User: What surface does this minibinder cover on its target, the Glcg protein?

Target: MENTIKTRALTHKGTMKMLEAAIAEAEKIGQPQCIVIVDASGELLAEVRMSGAKFLSRKSARSKALTASSIGAPTTNIPEAVRPFIASATGGDVTGLPGGLPIISESTLLGGIGVGSGSGNQDIAVAKAALAAIGAETDFA

Starting binder: SVIDANGAVVVDDGGFRFILSKDSSELTIEYKGRSWTWAVQPERREKARAFVLAFAKLAKKLAQ

Co-folded model of the target and the binder:
Amino acid sequence: MENTIKTRALTHKGTMKMLEAAIAEAEKIGQPQCIVIVDASGELLAEVRMSGAKFLSRKSARSKALTASSIGAPTTNIPEAVRPFIASATGGDVTGLPGGLPIISESTLLGGIGVGSGSGNQDIAVAKAALAAIGAETDFA
Amino acid sequence: SVIDANGAVVVDDGGFRFILSKDSSELTIEYKGRSWTWAVQPERREKARAFVLAFAKLAKKLAQ
Repeated sequence: MENTIKTRALTHKGTMKMLEAAIAEAEKIGQPQCIVIVDASGELLAEVRMSGAKFLSRKSARSKALTASSIGAPTTNIPEAVRPFIASATGGDVTGLPGGLPIISESTLLGGIGVGSGSGNQDIAVAKAALAAIGAETDFA
Repeated sequence: SVIDANGAVVVDDGGFRFILSKDSSELTIEYKGRSWTWAVQPERREKARAFVLAFAKLAKKLAQ
């Protein structure tokens, strides 16, 4: 095994492009959001609280970004039946709530984005707009 | 099995595996070849263990 591996990482330019697209979509739908982008290790790359976004939306958005980056999948892939257990055990740090999506580009997991808290559909739409802005995957199985 | 050789509670659902350690201090989540572990705060451990054991017992019964 090699001592190093080649990998890809999201740059701050890509991160800012994602944030700008997410903000634009949230403004278009009329729902101010908190938007959090983390890298593949779960470290914060950027976040924004749009003017008018609720205080608790920031914590929710962070949990969604971390969860999606960790599992490499939408937060809603966590089975509904176990969500109360996971919320209880983690104090909400791992969440199955909609609005967390993995950032996947050319088969590489770059991190996660979390949006909160409009409706589930609004959160997902805002997150997908950010993914599309950098050509990342927007459809998940 | 609900409890493994190390005393941990193991639940499989939806392609996920959830592992609550014997002392309930850690929750490990495995999915599509990835794994990560979360600390469980002491005040949450008793309820978390009771919850996952109840879920695992139900899942085992339904698989029969």

Reply: It covers a largely nonpolar patch of helices and adjoining loops, using four strands and a helix of its own. Nothing here is measured in a lab: the structures are computed, and each effect is judged from the predicted interface.

User: The starting binder is the first baseline. Its D13 rests on target P79, F18 on V82, F85 and I86, and F55 on A81 and V82. Briefly, how does D13Y+F18L+F55L change binding?

Reply: It sharply erodes predicted binding, and the design has no reliable placement on the target. Losing the binder's F18 ring may remove central packing, but the three effects cannot be separated.

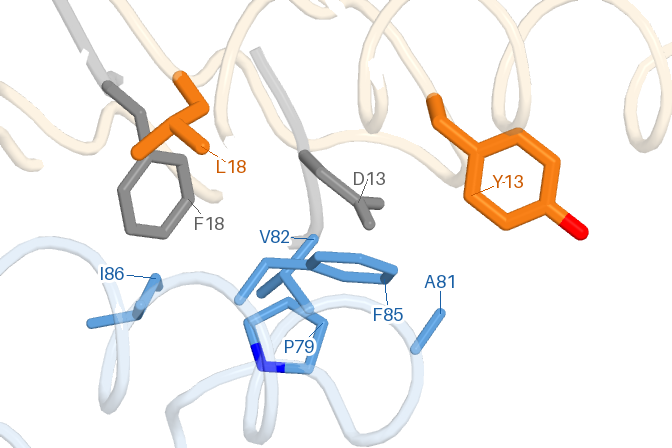
Binder substitutions F18L+D13Y near target P79, V82, F85 and I86, with old side chains gray, new ones orange and target residues blue. The close-ups each come from a single predicted structure, whose polar contacts are dashed; the text goes by what most predictions agree on, which may be fewer bonds.

User: Binder G14 grazes target P79, R34 hydrogen-bonds to the backbone of target S70, and R44 lies against target G91. Would you expect G14E+R34Y+R44Q to loosen the hold?

Reply: Yes, the predicted hold loosens greatly, so the baseline stays. No dependable bound arrangement emerges. The design becomes more negative and loses a flexible loop glycine, and either could matter.

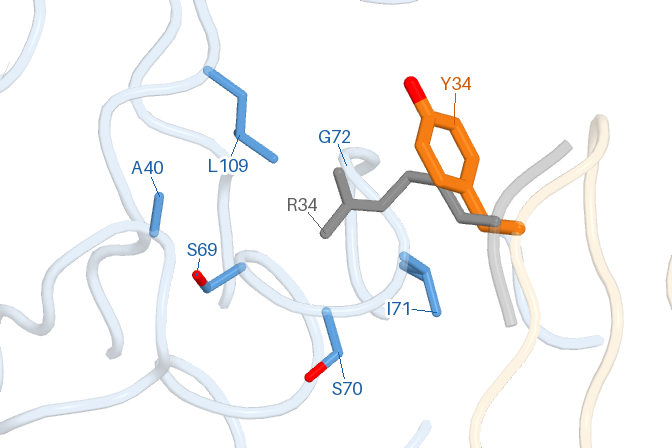
Binder R34Y beside target S70, I71 and L109.

User: F55, on the binder's helix, sits against target A81 and V82. Is F55V harmful or helpful?

Reply: Very helpful in the prediction, and this design becomes the baseline. Valine only brushes those two residues, but binder F18 gains target P79, while binder L20 and A48 gain target F85. Removing the bulky ring probably lets the surrounding surface settle closer.

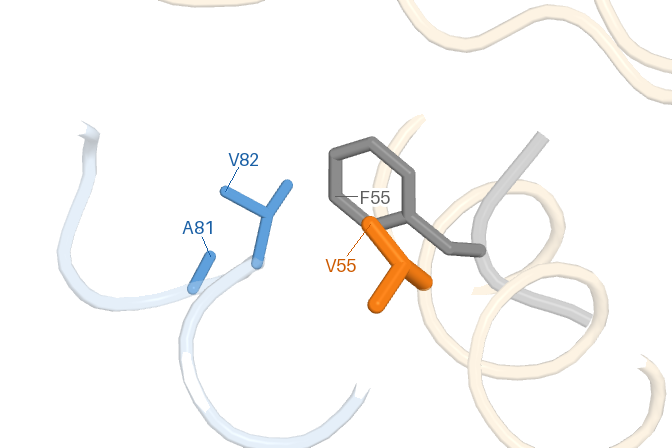
Binder F55V beside target A81 and V82.

User: On that helix, A48 touches target F85 and A89, and its backbone hydrogen-bonds to target S88. Is binding impaired by A48V?

Reply: Yes, predicted binding is impaired, and the baseline keeps alanine. Valine meets target S88 and A89 but loses F85 and the hydrogen bond. Binder F18, L20 and R44 also lose contacts, though L27 and V55 gain some, suggesting that the added bulk shifts the fit.

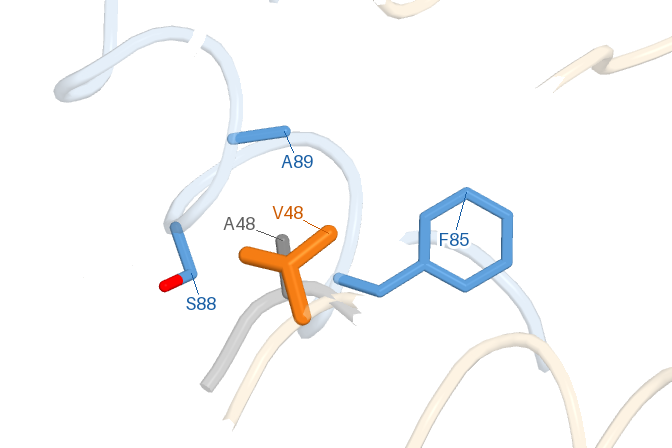
Binder A48V beside target F85, S88 and A89.

User: Binder F51 lies against P84, F85 and S88 on a target helix. Does F51M lose or gain affinity relative to the baseline?

Reply: It gains predicted affinity and is carried forward. Methionine keeps the same partners, while binder F18 loses target F85 and binder W38 loses target D93. The contacts do not explain the gain, though a flexible chain may fit this helix more easily than a rigid ring.

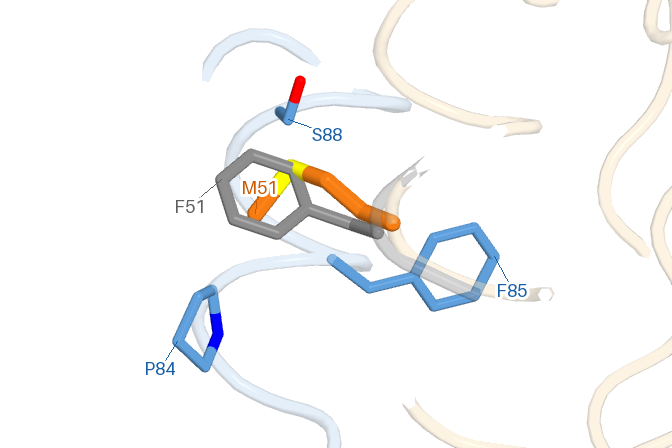
Binder F51M beside target P84, F85 and S88.

User: Binder Y31 hydrogen-bonds to target N77, while W36 covers target S70 and I71 and bonds to the S70 backbone. What does Y31Q+W36V do to binding?

Reply: It erodes modelled binding and is dropped. Both hydrogen bonds disappear: glutamine only skims target I71 and A73, and valine touches just S70. Binder F16 also loses target I78 and P79. The smaller side chains probably lack reach, though neither can be blamed individually.

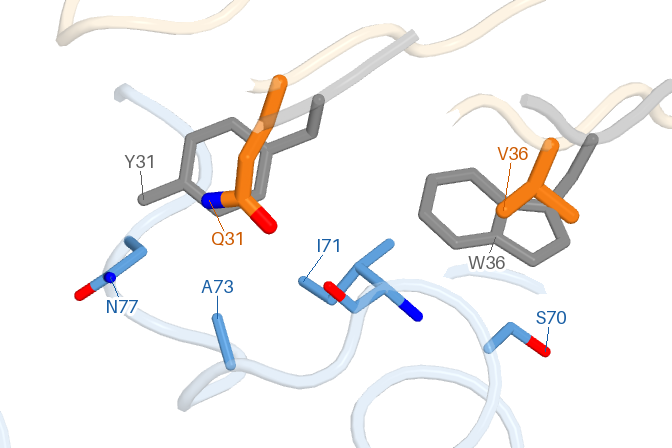
Binder Y31Q+W36V beside target S70, I71, A73 and N77.

User: F16, on the binder's second strand, nestles among target I71, N77, I78 and P79. Would F16Q loosen the hold?

Reply: Yes, the predicted hold is far looser, so phenylalanine stays. The design cannot be placed with confidence. A polar amide is presumably a poor replacement for a broad ring that shields nonpolar surface from water.

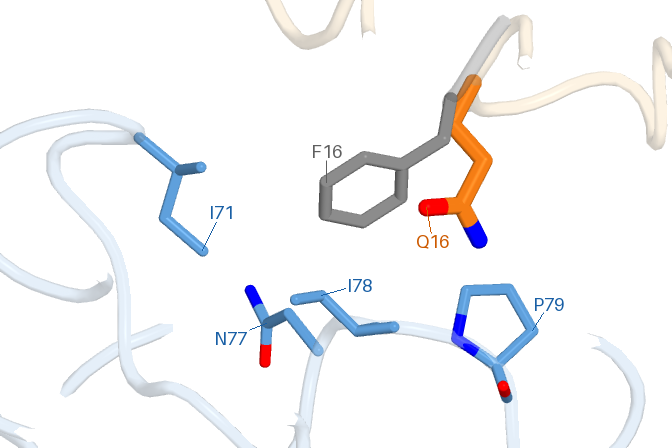
Binder F16Q laid onto the earlier design's pose, with target I71, N77, I78 and P79.

User: Binder D13 touches target P79, and the binder's loop residue V40 touches target A89. Is D13M+V40I harmful or helpful?

Reply: Neither, according to the prediction, and the baseline stands. Methionine adds target A81 alongside P79, and isoleucine keeps A89. The extra nonpolar contact seems to count for little.

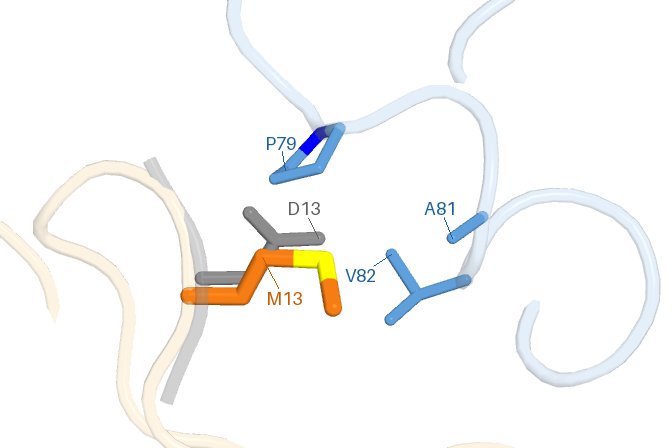
Binder D13M beside target P79, A81 and V82.

User: R34, on the binder's fourth strand, now only grazes target S70, I71 and L109. Is binding impaired by R34L?

Reply: Yes, computed binding is impaired, so arginine remains. Leucine retains only a faint contact with target S70, although binder Y31 gains target I71. Arginine's length or charge may contribute more than its light contacts suggest.

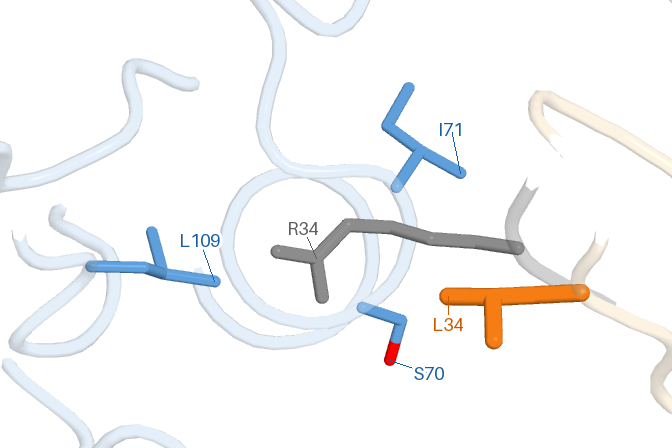
Binder R34L beside target S70, I71 and L109.

User: Binder W36 covers target S70 and I71 and bonds to the S70 backbone. A48 meets target F85 and A89, and M51 meets target P84, F85 and S88. Does W36R+A48V+M51Q lose or gain affinity?

Reply: It gains predicted affinity, and all three substitutions enter the baseline. Arginine hydrogen-bonds to target S70 and the S41 backbone, valine rests on S88 and A89, and glutamine touches F85 while bonding to S88. The new polar contacts may be responsible. A48V is unfavorable alone on an earlier baseline, so it may simply be carried along.

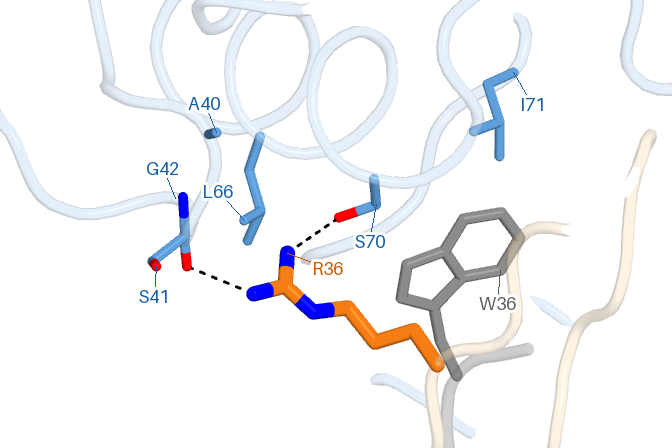
Binder W36R beside target S41, G42, L66, S70 and I71.

User: Binder D13 still rests on target P79. How does D13M alone change binding?

Reply: It leaves predicted binding as is, and the baseline keeps aspartate. Methionine again reaches target P79 and A81, so this position appears to accept either a charged or a nonpolar side chain.

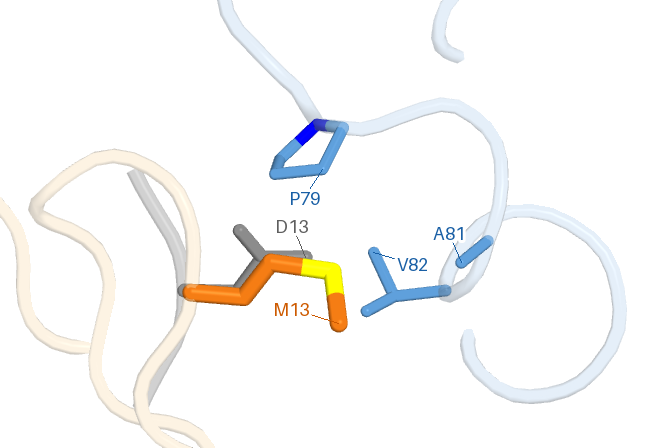
Binder D13M with target P79, A81 and V82.

User: Binder Q51 touches target F85 and hydrogen-bonds to S88. Would you expect Q51M to loosen the hold?

Reply: No, the modelled hold is about unchanged, and glutamine stays. Methionine lies on target P84 and F85 without the hydrogen bond. That bond therefore seems dispensable, which points to W36R as the likelier source of the three-substitution gain.

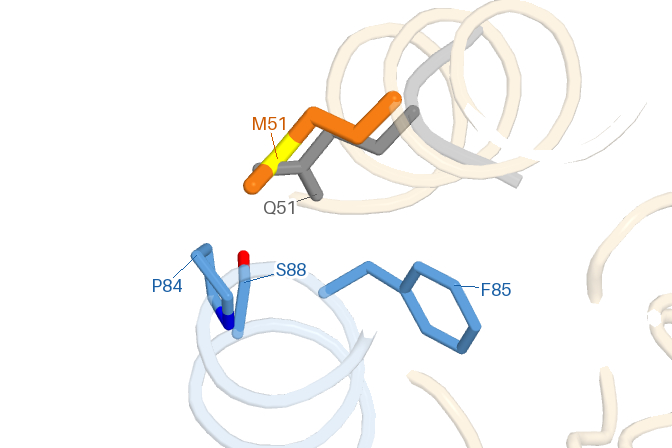
Binder Q51M beside target P84, F85 and S88.

User: Binder R36 bonds to target S41 and S70, Q51 bonds to target S88, and both Q51 and V52 touch target F85. Is R36Y+Q51L+V52M harmful or helpful?

Reply: Very harmful in the prediction, so it is set aside. Tyrosine leans on target S70, and leucine and methionine on F85, but those hydrogen bonds vanish and binder L27 loses target F85. Lost polar contacts and crowding around that ring are both plausible causes.

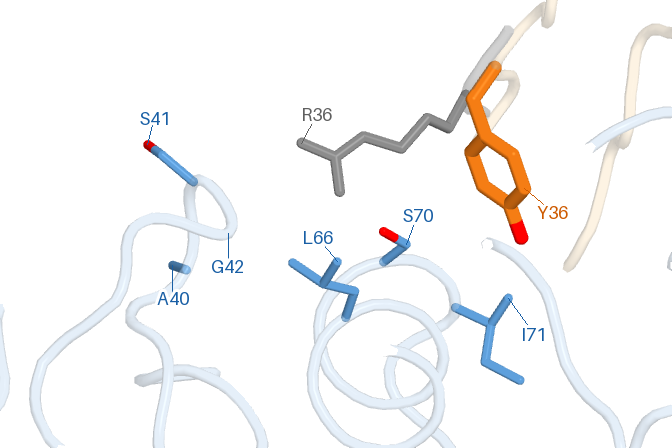
Binder R36Y beside target S41, G42, L66, S70 and I71.

User: With binder Q51 still on target F85 and bonded to S88, is binding impaired by Q51F?

Reply: Yes, predicted binding is impaired, and the baseline holds. The ring meets target P84 and F85 without bonding to S88, and contacts gained elsewhere do not compensate. Since methionine manages without that bond, the ring's bulk or rigidity is the likelier problem, in agreement with F51M.

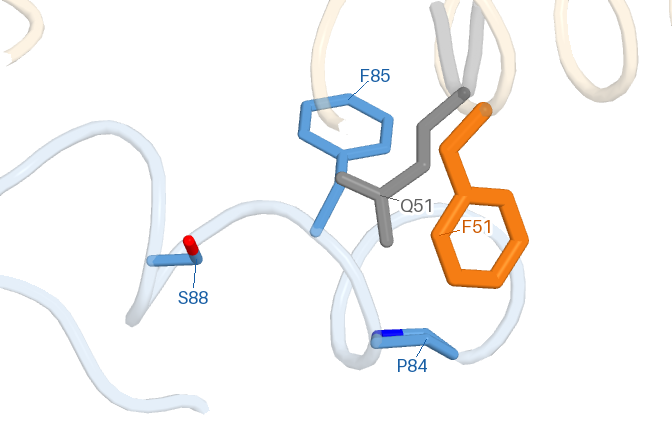
Binder Q51F beside target P84, F85 and S88.

User: V11, on the binder's first strand, touches target F85. Does V11M lose or gain affinity?

Reply: Neither gain nor loss is predicted, so valine stays. Methionine merely brushes target V82. Binder F18 and L27 lose target F85, while binder F18, I29 and R34 pick up target P79, I86 and I71, respectively. These shifts may roughly cancel.

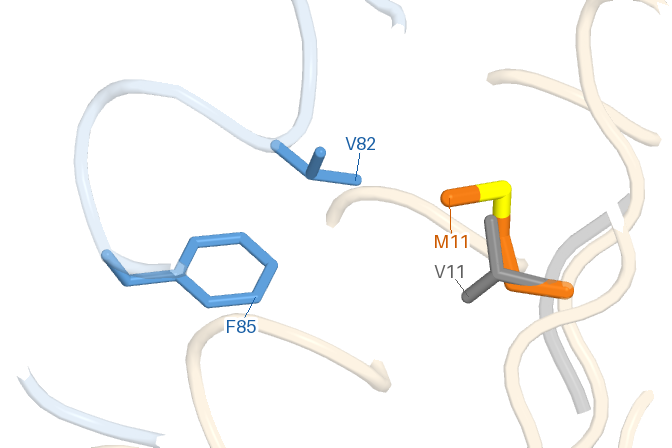
Binder V11M beside target V82 and F85.

User: Binder V40 sits against target A89. How does V40Q change binding?

Reply: It erodes computed binding and is not kept. Glutamine still touches target A89 and adds a hydrogen bond to its backbone, but binder V11, F18 and L27 all lose target F85. The new bond and other added contacts probably cannot repay that lost packing.

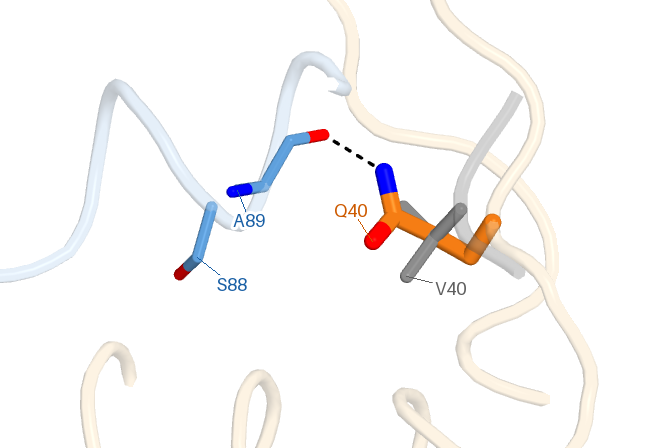
Binder V40Q beside target S88 and A89.

User: Binder R34 now lies against target L109. Would R34W loosen the hold?

Reply: Yes, the predicted hold loosens greatly, and arginine stays. Tryptophan settles on target S70 and I71 instead. Among other changes, binder R36 loses its bond to target S41, and binder Y31 loses target A73. As with leucine, arginine's reach or charge may be missed, and the large ring may also disturb its neighbors.

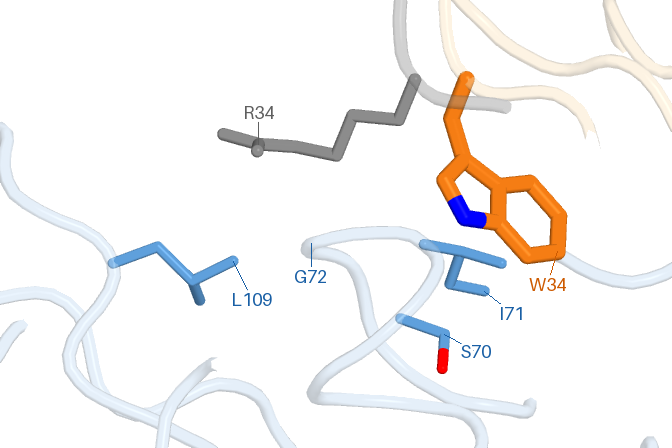
Binder R34W beside target S70, I71, G72 and L109.

User: Binder D13 touches target P79, and V52 on the binder's helix touches target F85. Is D13M+V52A harmful or helpful?

Reply: Helpful, by the prediction, and this becomes the baseline. Methionine spans target P79, A81 and V82, while alanine keeps F85. Binder V48 gains target F85 as binder V11 loses it, and binder V55 gains target A81 and V82. D13M alone is neutral on the same baseline, so V52A probably makes the difference, perhaps together with methionine, by letting the helix sit closer.

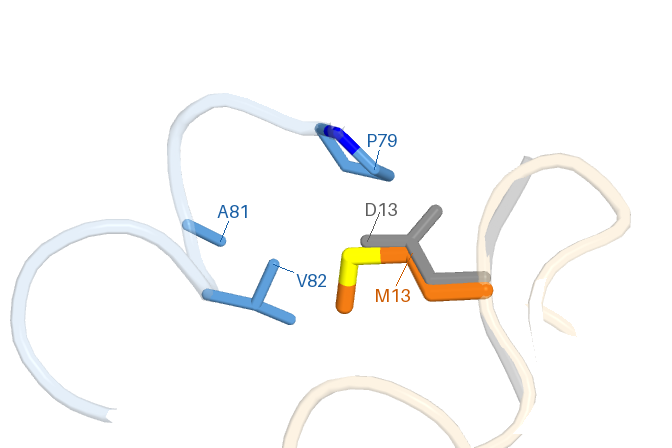
Binder D13M next to target P79, A81 and V82.

User: Which design is best overall?

Reply: The one carrying D13M+W36R+A48V+F51Q+V52A+F55V relative to the start. Its predicted binding is far better, and its interface is modelled with confidence.

Final binder: SVIDANGAVVVDMGGFRFILSKDSSELTIEYKGRSRTWAVQPERREKVRAQALAVAKLAKKLAQ

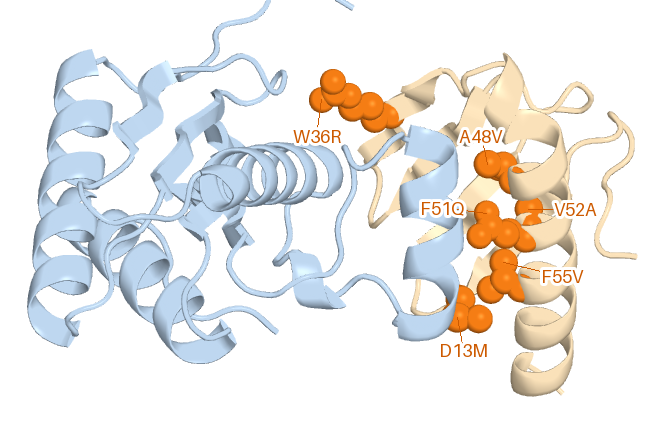
The whole final complex, with the target pale blue, the binder pale orange and side chains that differ from the start as orange spheres.

User: What does this target want from a binder?

Reply: The predictions favor nonpolar cover from the binder's strands: an aromatic F16 against target I71 and the N77 to P79 loop, with binder F18 and L27 over target F85 and I86. Binder W38 covers target T90 and V94, though no design varies it or L27.

Beside that patch, they favor long side chains with polar ends: binder R36 bonding to target S41 and S70, R34 reaching target L109, and Y31 bonding to target N77. On the binder's helix, they favor modest size, with valine at 55, alanine at 52 and flexible glutamine or methionine at 51. Binder positions 11 and 13 tolerate methionine.

They disfavor phenylalanine at binder positions 51 and 55, glutamine at 16 or 40, leucine or tryptophan at 34, and A48V on its own. An added contact or hydrogen bond appears to be worth little when it disturbs the packing around target F85.